# Fitting a helical minibinder to the surface of YcnE

The patch of YcnE that this binder covers is mostly helical, with a strand running along one side. Leucines and alanines give it a greasy character, and a few charged side chains lie among them. YcnE is a putative bacterial monooxygenase, and the 94-residue minibinder meets it with its first two helices.

Target sequence: MLMLMGYIHIDPPDIDAFVRDVQAISLSTKAEEGCLFYGITLDDRPTGRFLVAERWRDEAALTAHLARAETLAFLKTWGDRMKGDLQTYAVMEERPGFD

Starting binder sequence: PSKKEEVFEEFVEMVDANFKFLLKLFLSSGLDGEAQREFHKTLAPLLAEELIKVMKREGVELSKEEQEEAKRELRKVLERKKNEVVRKLEEAAQ

Co-folded model of the target and the binder:
Amino acid sequence: MLMLMGYIHIDPPDIDAFVRDVQAISLSTKAEEGCLFYGITLDDRPTGRFLVAERWRDEAALTAHLARAETLAFLKTWGDRMKGDLQTYAVMEERPGFD
Amino acid sequence: PSKKEEVFEEFVEMVDANFKFLLKLFLSSGLDGEAQREFHKTLAPLLAEELIKVMKREGVELSKEEQEEAKRELRKVLERKKNEVVRKLEEAAQ
Repeated sequence: MLMLMGYIHIDPPDIDAFVRDVQAISLSTKAEEGCLFYGITLDDRPTGRFLVAERWRDEAALTAHLARAETLAFLKTWGDRMKGDLQTYAVMEERPGFD
Repeated sequence: PSKKEEVFEEFVEMVDANFKFLLKLFLSSGLDGEAQREFHKTLAPLLAEELIKVMKREGVELSKEEQEEAKRELRKVLERKKNEVVRKLEEAAQ
């Protein structure tokens, strides 16, 4: 299992447009084979900070997501406008949480 | 330019924009040049198939031969972008 996590910043005047585009791509992304969790959420509006958390079944699932035209279009609009760092983690074991 | 050429160029622009994002992701994750090459080798055939889906969606019908030529052309573009990313990763590791 792969996990992507971190913070990104969007210029504050662009926040509302970014949120709309995130809402659109999140619906299609959650339906993708191998998408286990997908969240891009406004954390602090004055700074334009968003929390990013994604879980993918394996590297092949994430790679397929990155190749989709919808993902390509989103990152064409926003890729250079997201400032910050995302880290990728290989998760070797997943255990039950709360039910 | 033909519709085929327009769709191809627009797809390449999307890939190029994504290439910058992927570079940032790999640099922040500490991946070396060999790991980056392996990732792009996996990504390239998926992008080639996505190009064909996009062509169909845009109303550009391609013969089997035209599909393979378009995929081959895209692979040339991807190879150039891969080499740029590997160079930057190796510079950052020094």

All structures and binding effects described here are predicted by computation, not measured. Each design adds one mutation to the baseline, meaning the best design so far, and is compared with it.

## Where the binder meets the target's helices

The first design makes A17V in the binder's first helix, where alanine rests against target K76. It ranks worse than the starting design. Valine still touches K76, so its extra bulk finds no new partner, and its branched shape may suit the helix less well.

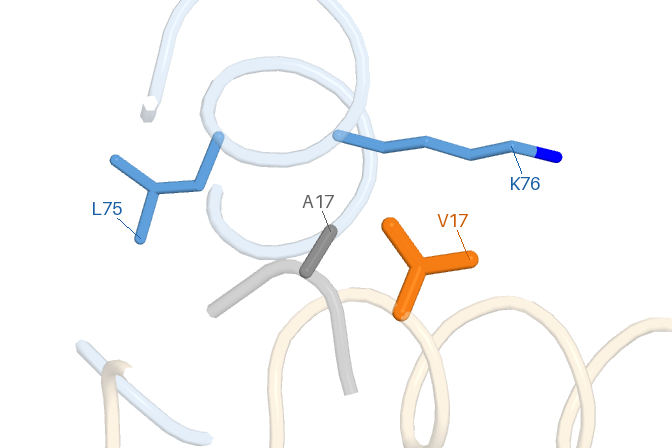
A17V beside target L75 and K76, with the old side chain gray, the new one orange and target residues blue. Only one of the repeated predictions is pictured each time, with dashes for its possible hydrogen bonds; only those that persist from model to model count as bonds in the text.

E50I changes a second-helix glutamate that lies against target R68 and A69 and hydrogen-bonds to the A69 backbone, close to the like-charged E70. The result is far inferior by the score, and the binder has no reliable predicted placement. Losing the hydrogen-bonding group may cost more than relieving the repulsion returns.

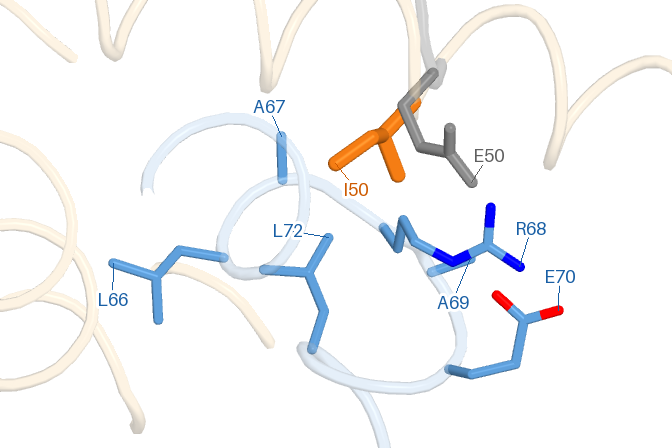
E50I laid onto the baseline's pose, with target L66, A67, R68, A69, E70 and L72.

A17I puts isoleucine in place of the alanine next to target K76. This ranks worse. The K76 contact survives, but isoleucine, like valine, branches right beside the backbone, which is probably awkward at this helical position.

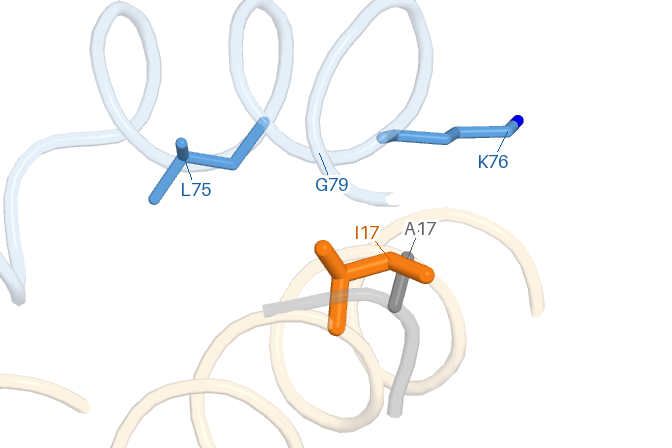
A17I with target L75, K76 and G79.

Binder F11, in the first helix, leans on target L72, and F11L trades its ring for a smaller hydrophobic group. The design ranks far worse. No dependable arrangement of the complex emerges, suggesting that greasiness alone cannot replace the ring's size and shape.

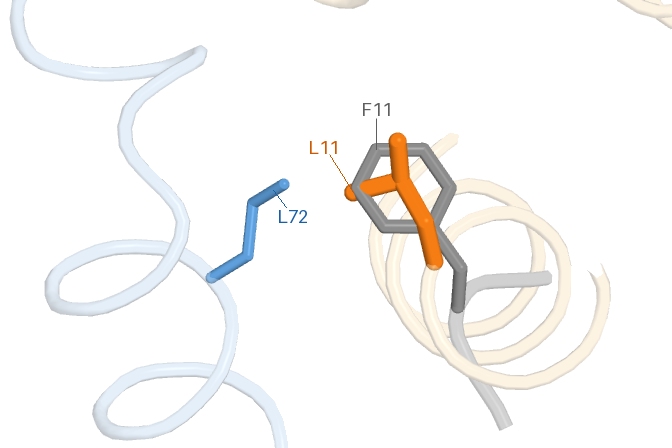
F11L next to target L72.

## The strand edge and the helical face

S29D adds a negative charge farther along the first helix, where serine only grazes target L86, Q87 and T88. The ranking is about the same, and the baseline stays. Aspartate makes no lasting target contact, and binder M14 loses touch with target L72, apparently at little cost.

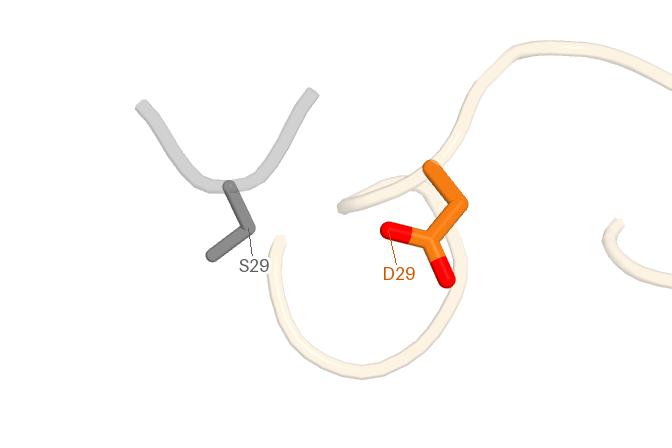
S29D with the old binder laid onto the new pose and no target residue near enough to draw.

With F11K, the ring against target L72 gives way to a flexible, positively charged chain. By the score this is far inferior, and the binder's position becomes uncertain. A charge is a poor partner for leucine, though the loss of the ring, shared with F11L, may be reason enough.

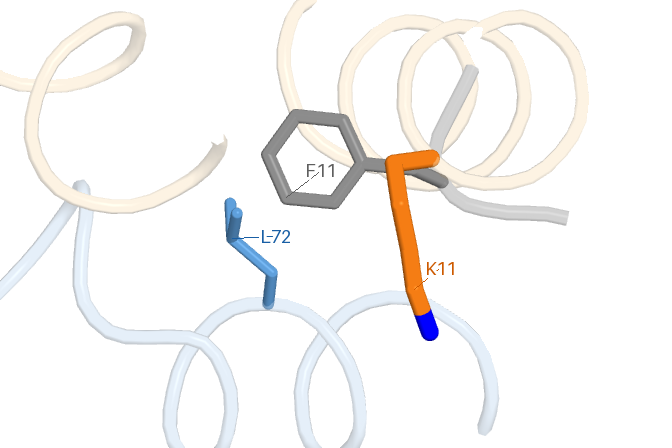
F11K next to target L72.

L47F enlarges a second-helix leucine that sits against target A67 and L72. It ranks far worse. Phenylalanine touches the same residues, so the contacts alone do not explain the drop; a rigid ring may fit the space poorly.

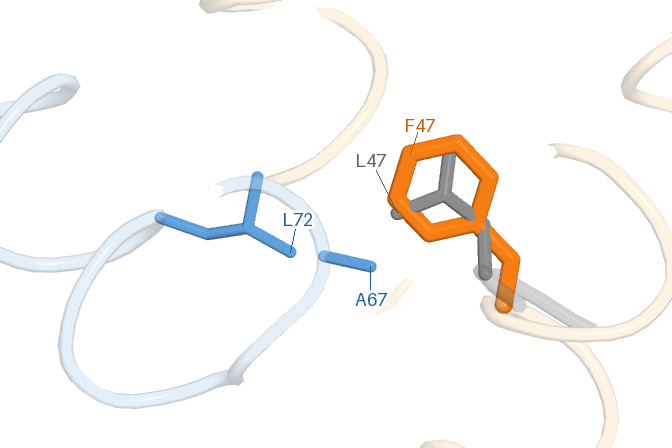
L47F with target A67 and L72.

E50D keeps the negative charge but shortens the side chain that reaches the backbone of target A69. The design falls far below the baseline in rank and cannot be placed with confidence. Charge alone is evidently not enough, and glutamate's extra reach probably matters.

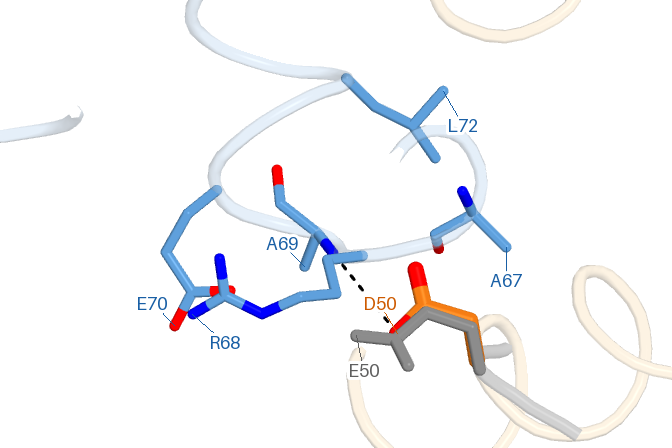
E50D with target A67, R68, A69, E70 and L72.

## The third helix and the middle of the interface

N83E alters the binder's third helix, at an asparagine with no stable target contact. It ranks about level with the baseline and is not kept. Glutamate finds no partner either, and the loss of binder L22's contact with target L66 seems to matter little.

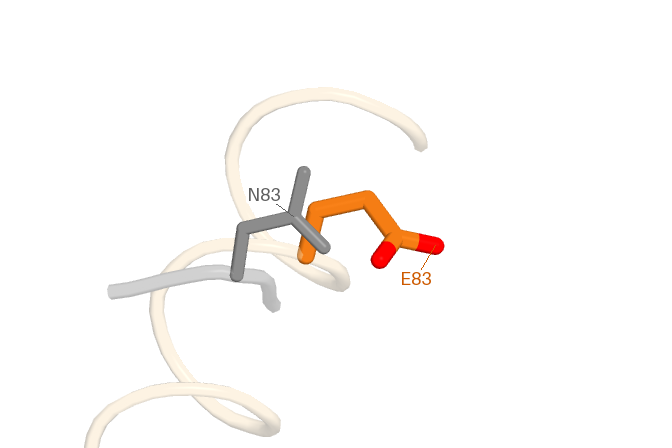
N83E, with no target residue close enough to show.

In the first helix, binder N18 nestles against target L72 and L75 and hydrogen-bonds to the L72 backbone. N18D, which turns its amide into an acid, is inferior by the score. Aspartate keeps both leucine contacts, while the modelled hydrogen bond moves to the backbone of target K76. Holding a charge among leucines is likely costly.

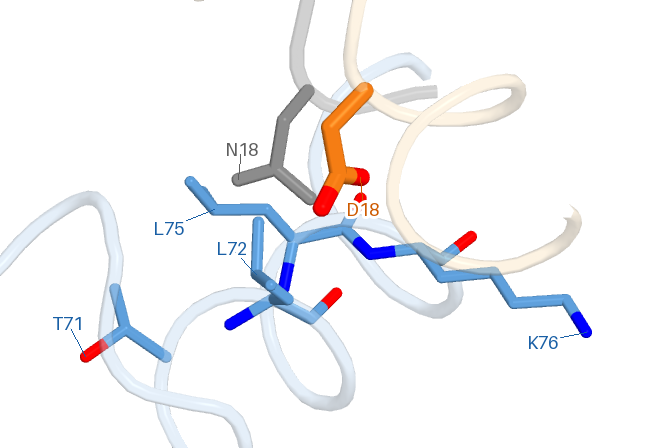
N18D with target T71, L72, L75 and K76.

## Around target T63, A69 and L72

E50F replaces the glutamate beside target R68 and A69 with an aromatic ring. This design ranks far worse, with no trustworthy model of how it docks. Phenylalanine cannot make glutamate's hydrogen bond, and added bulk appears to be no substitute.

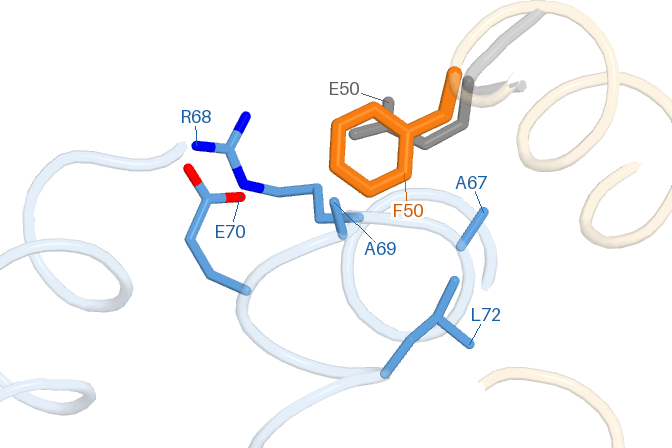
E50F laid onto the baseline's pose, with target A67, R68, A69, E70 and L72.

One helical turn away, L46F changes the leucine covering target T63 and A64. The mutation ranks worse. The ring keeps both contacts, but elsewhere binder M14 picks up target A69 and binder E13 loses its salt bridge to target K76. The larger residue may nudge the whole binder slightly out of position.

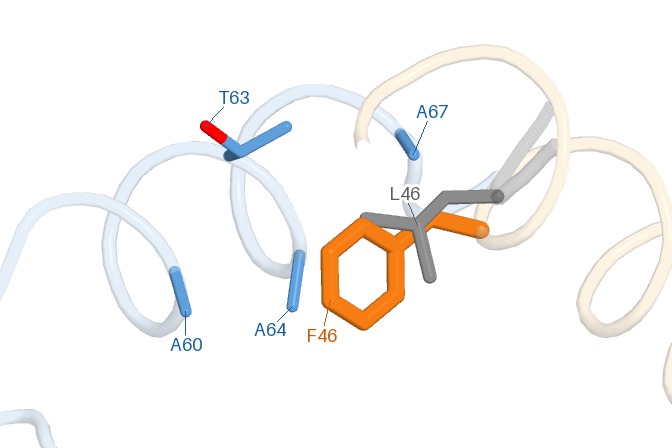
L46F with target A60, T63, A64 and A67.

E50N swaps the glutamate bonded to target A69 for a shorter, neutral amide. It proves far inferior by the score, and the prediction settles on no clear placement. Asparagine can form hydrogen bonds, but presumably lacks the length or charge needed here.

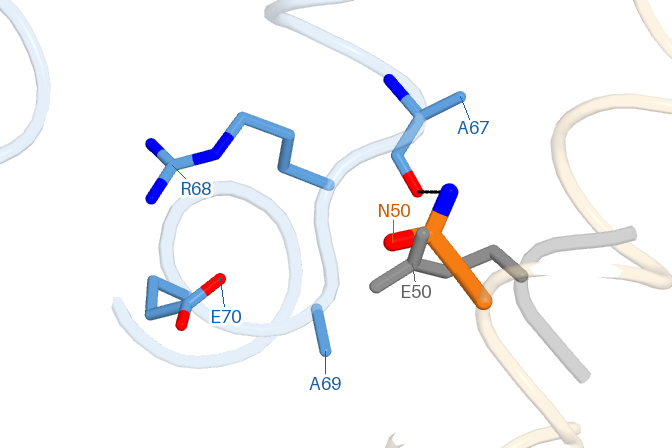
E50N with target A67, R68, A69 and E70.

N18Y brings a large ring to the asparagine's site against target L72 and L75. The design ranks worse. Tyrosine touches both leucines without the backbone hydrogen bond, and binder L22 parts from target L66, hinting that the ring is too bulky.

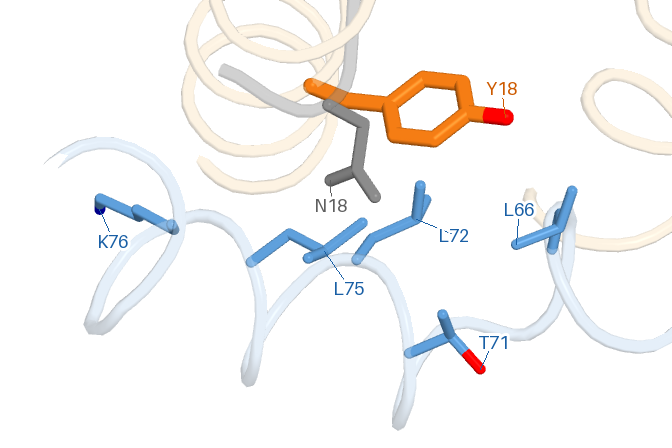
N18Y with target L66, T71, L72, L75 and K76.

E50K reverses the charge of the glutamate that touches target R68 and A69 near E70. It ranks far worse, leaving the docking unresolved. Lysine could in principle attract E70, but it cannot accept a backbone hydrogen bond and may be repelled by R68.

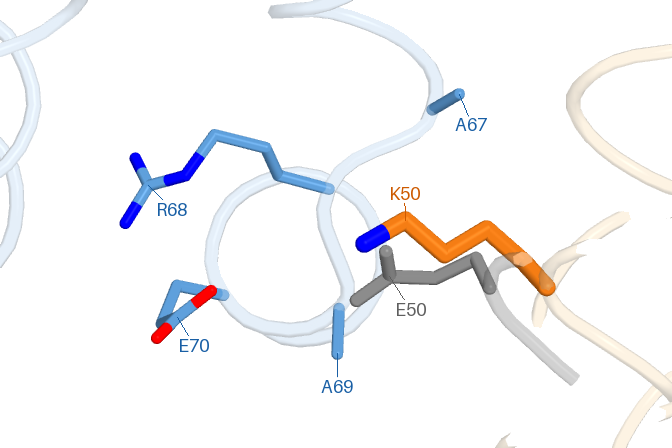
E50K with target A67, R68, A69 and E70.

## Outside the contact surface

E10D shortens a first-helix glutamate that has no persistent contact with the target. The design ranks far better and becomes the baseline. Aspartate has no such contact either, but things change farther along the helix: binder F21 gains target L86, binder L25 gains target T88, and binder S29 hydrogen-bonds to T88, while binder L22 loses target L66. The benefit probably comes from closer seating against the strand, though the contacts do not show how D10 brings this about.

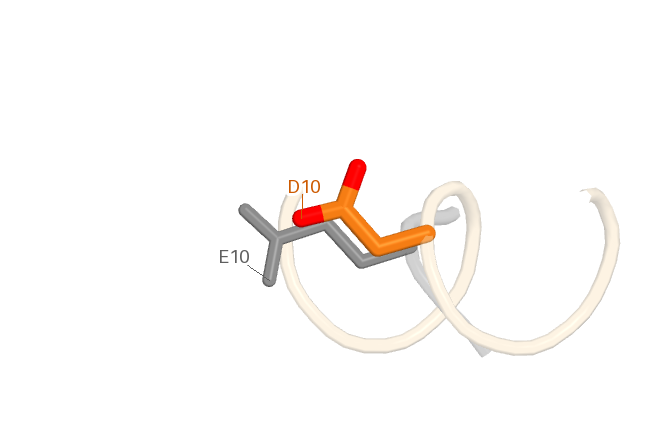
E10D, with no target residue within drawing range.

With D10 carried forward, R80K exchanges one positive residue for another in the third helix, where arginine makes no regular target contact. This is far inferior by the score. Lysine also stays clear of the target, yet the binder loses F21's contact with target L86, L25's with T88, and S29's hydrogen bond to the T88 backbone. Arginine may support a binder shape that lets the first helix reach the strand.

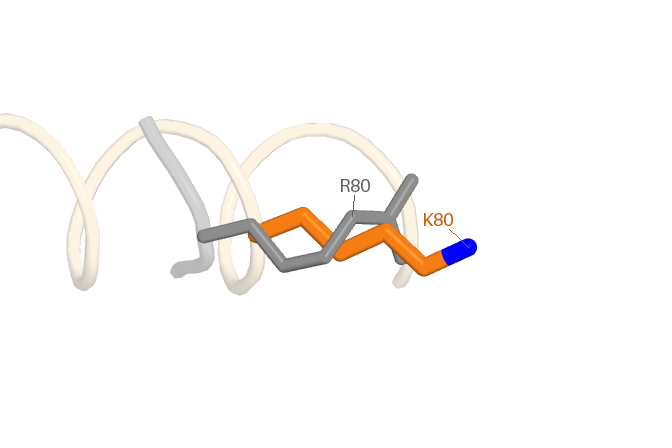
R80K, with no target residue near enough to appear.

## The target's leucine cluster

N18L, also made on the E10D baseline, replaces the asparagine that touches target L72 and L75 and bonds to the L72 backbone. It ranks better and is kept. Leucine gives up the hydrogen bond but contacts target L66 as well as L72 and L75, and binder A17 now reaches L75. Meanwhile, binder F21 loses target M82, and binder L43 loses target L66 and A67. A nonpolar side chain of about asparagine's size seems to suit this cluster better than an amide, an acid or a large ring.

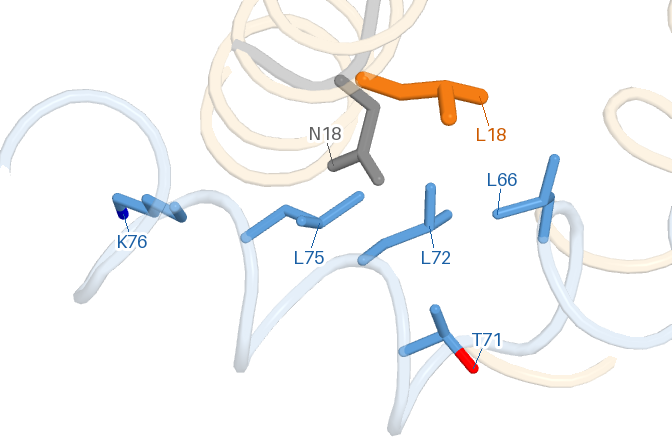
N18L with target L66, T71, L72, L75 and K76.

## The interface as a whole

The best design overall carries E10D and N18L. It ranks far better than the start, and its interface is predicted with confidence.

Final binder sequence: PSKKEEVFEDFVEMVDALFKFLLKLFLSSGLDGEAQREFHKTLAPLLAEELIKVMKREGVELSKEEQEEAKRELRKVLERKKNEVVRKLEEAAQ

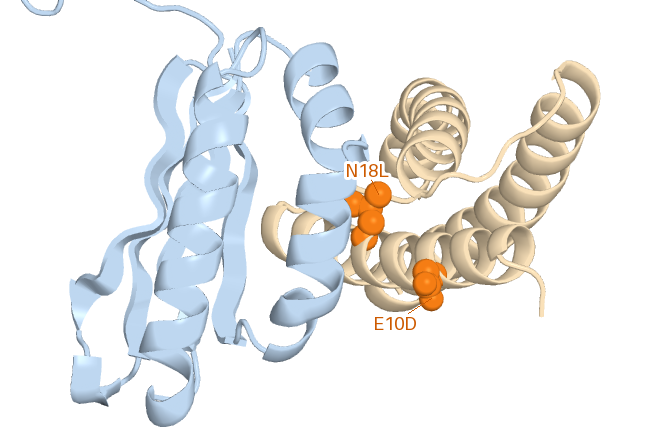
The final complex, with the target pale blue, the binder pale orange and the side chains changed by E10D and N18L as orange spheres.

The predictions favor a closely fitted hydrophobic center, with binder F11, M14, L18 and L47 around target L72, and binder F39, T42, L43 and L46 over target T63. Among the residues tried, they prefer phenylalanine at binder position 11, a small alanine at 17, and leucine at 18, 46 and 47.

Around that center, the modelled interface has polar anchors. Binder E13 and K20 form salt bridges with target K76 and D80, and binder S28 and S29 hydrogen-bond to the strand beside the packing of F21 and L25, though most of these positions are untested. Binder position 50 calls for glutamate, probably to reach the backbone of target A69, despite the nearby E70. Away from the interface, the predictions favor binder D10 and R80, which together accompany fuller contact with the strand.

For predicted binding, the changes to avoid are valine or isoleucine at 17, an acid or a large ring at 18, phenylalanine at 46 or 47, and giving up F11, E50 or R80, even for a close chemical relative.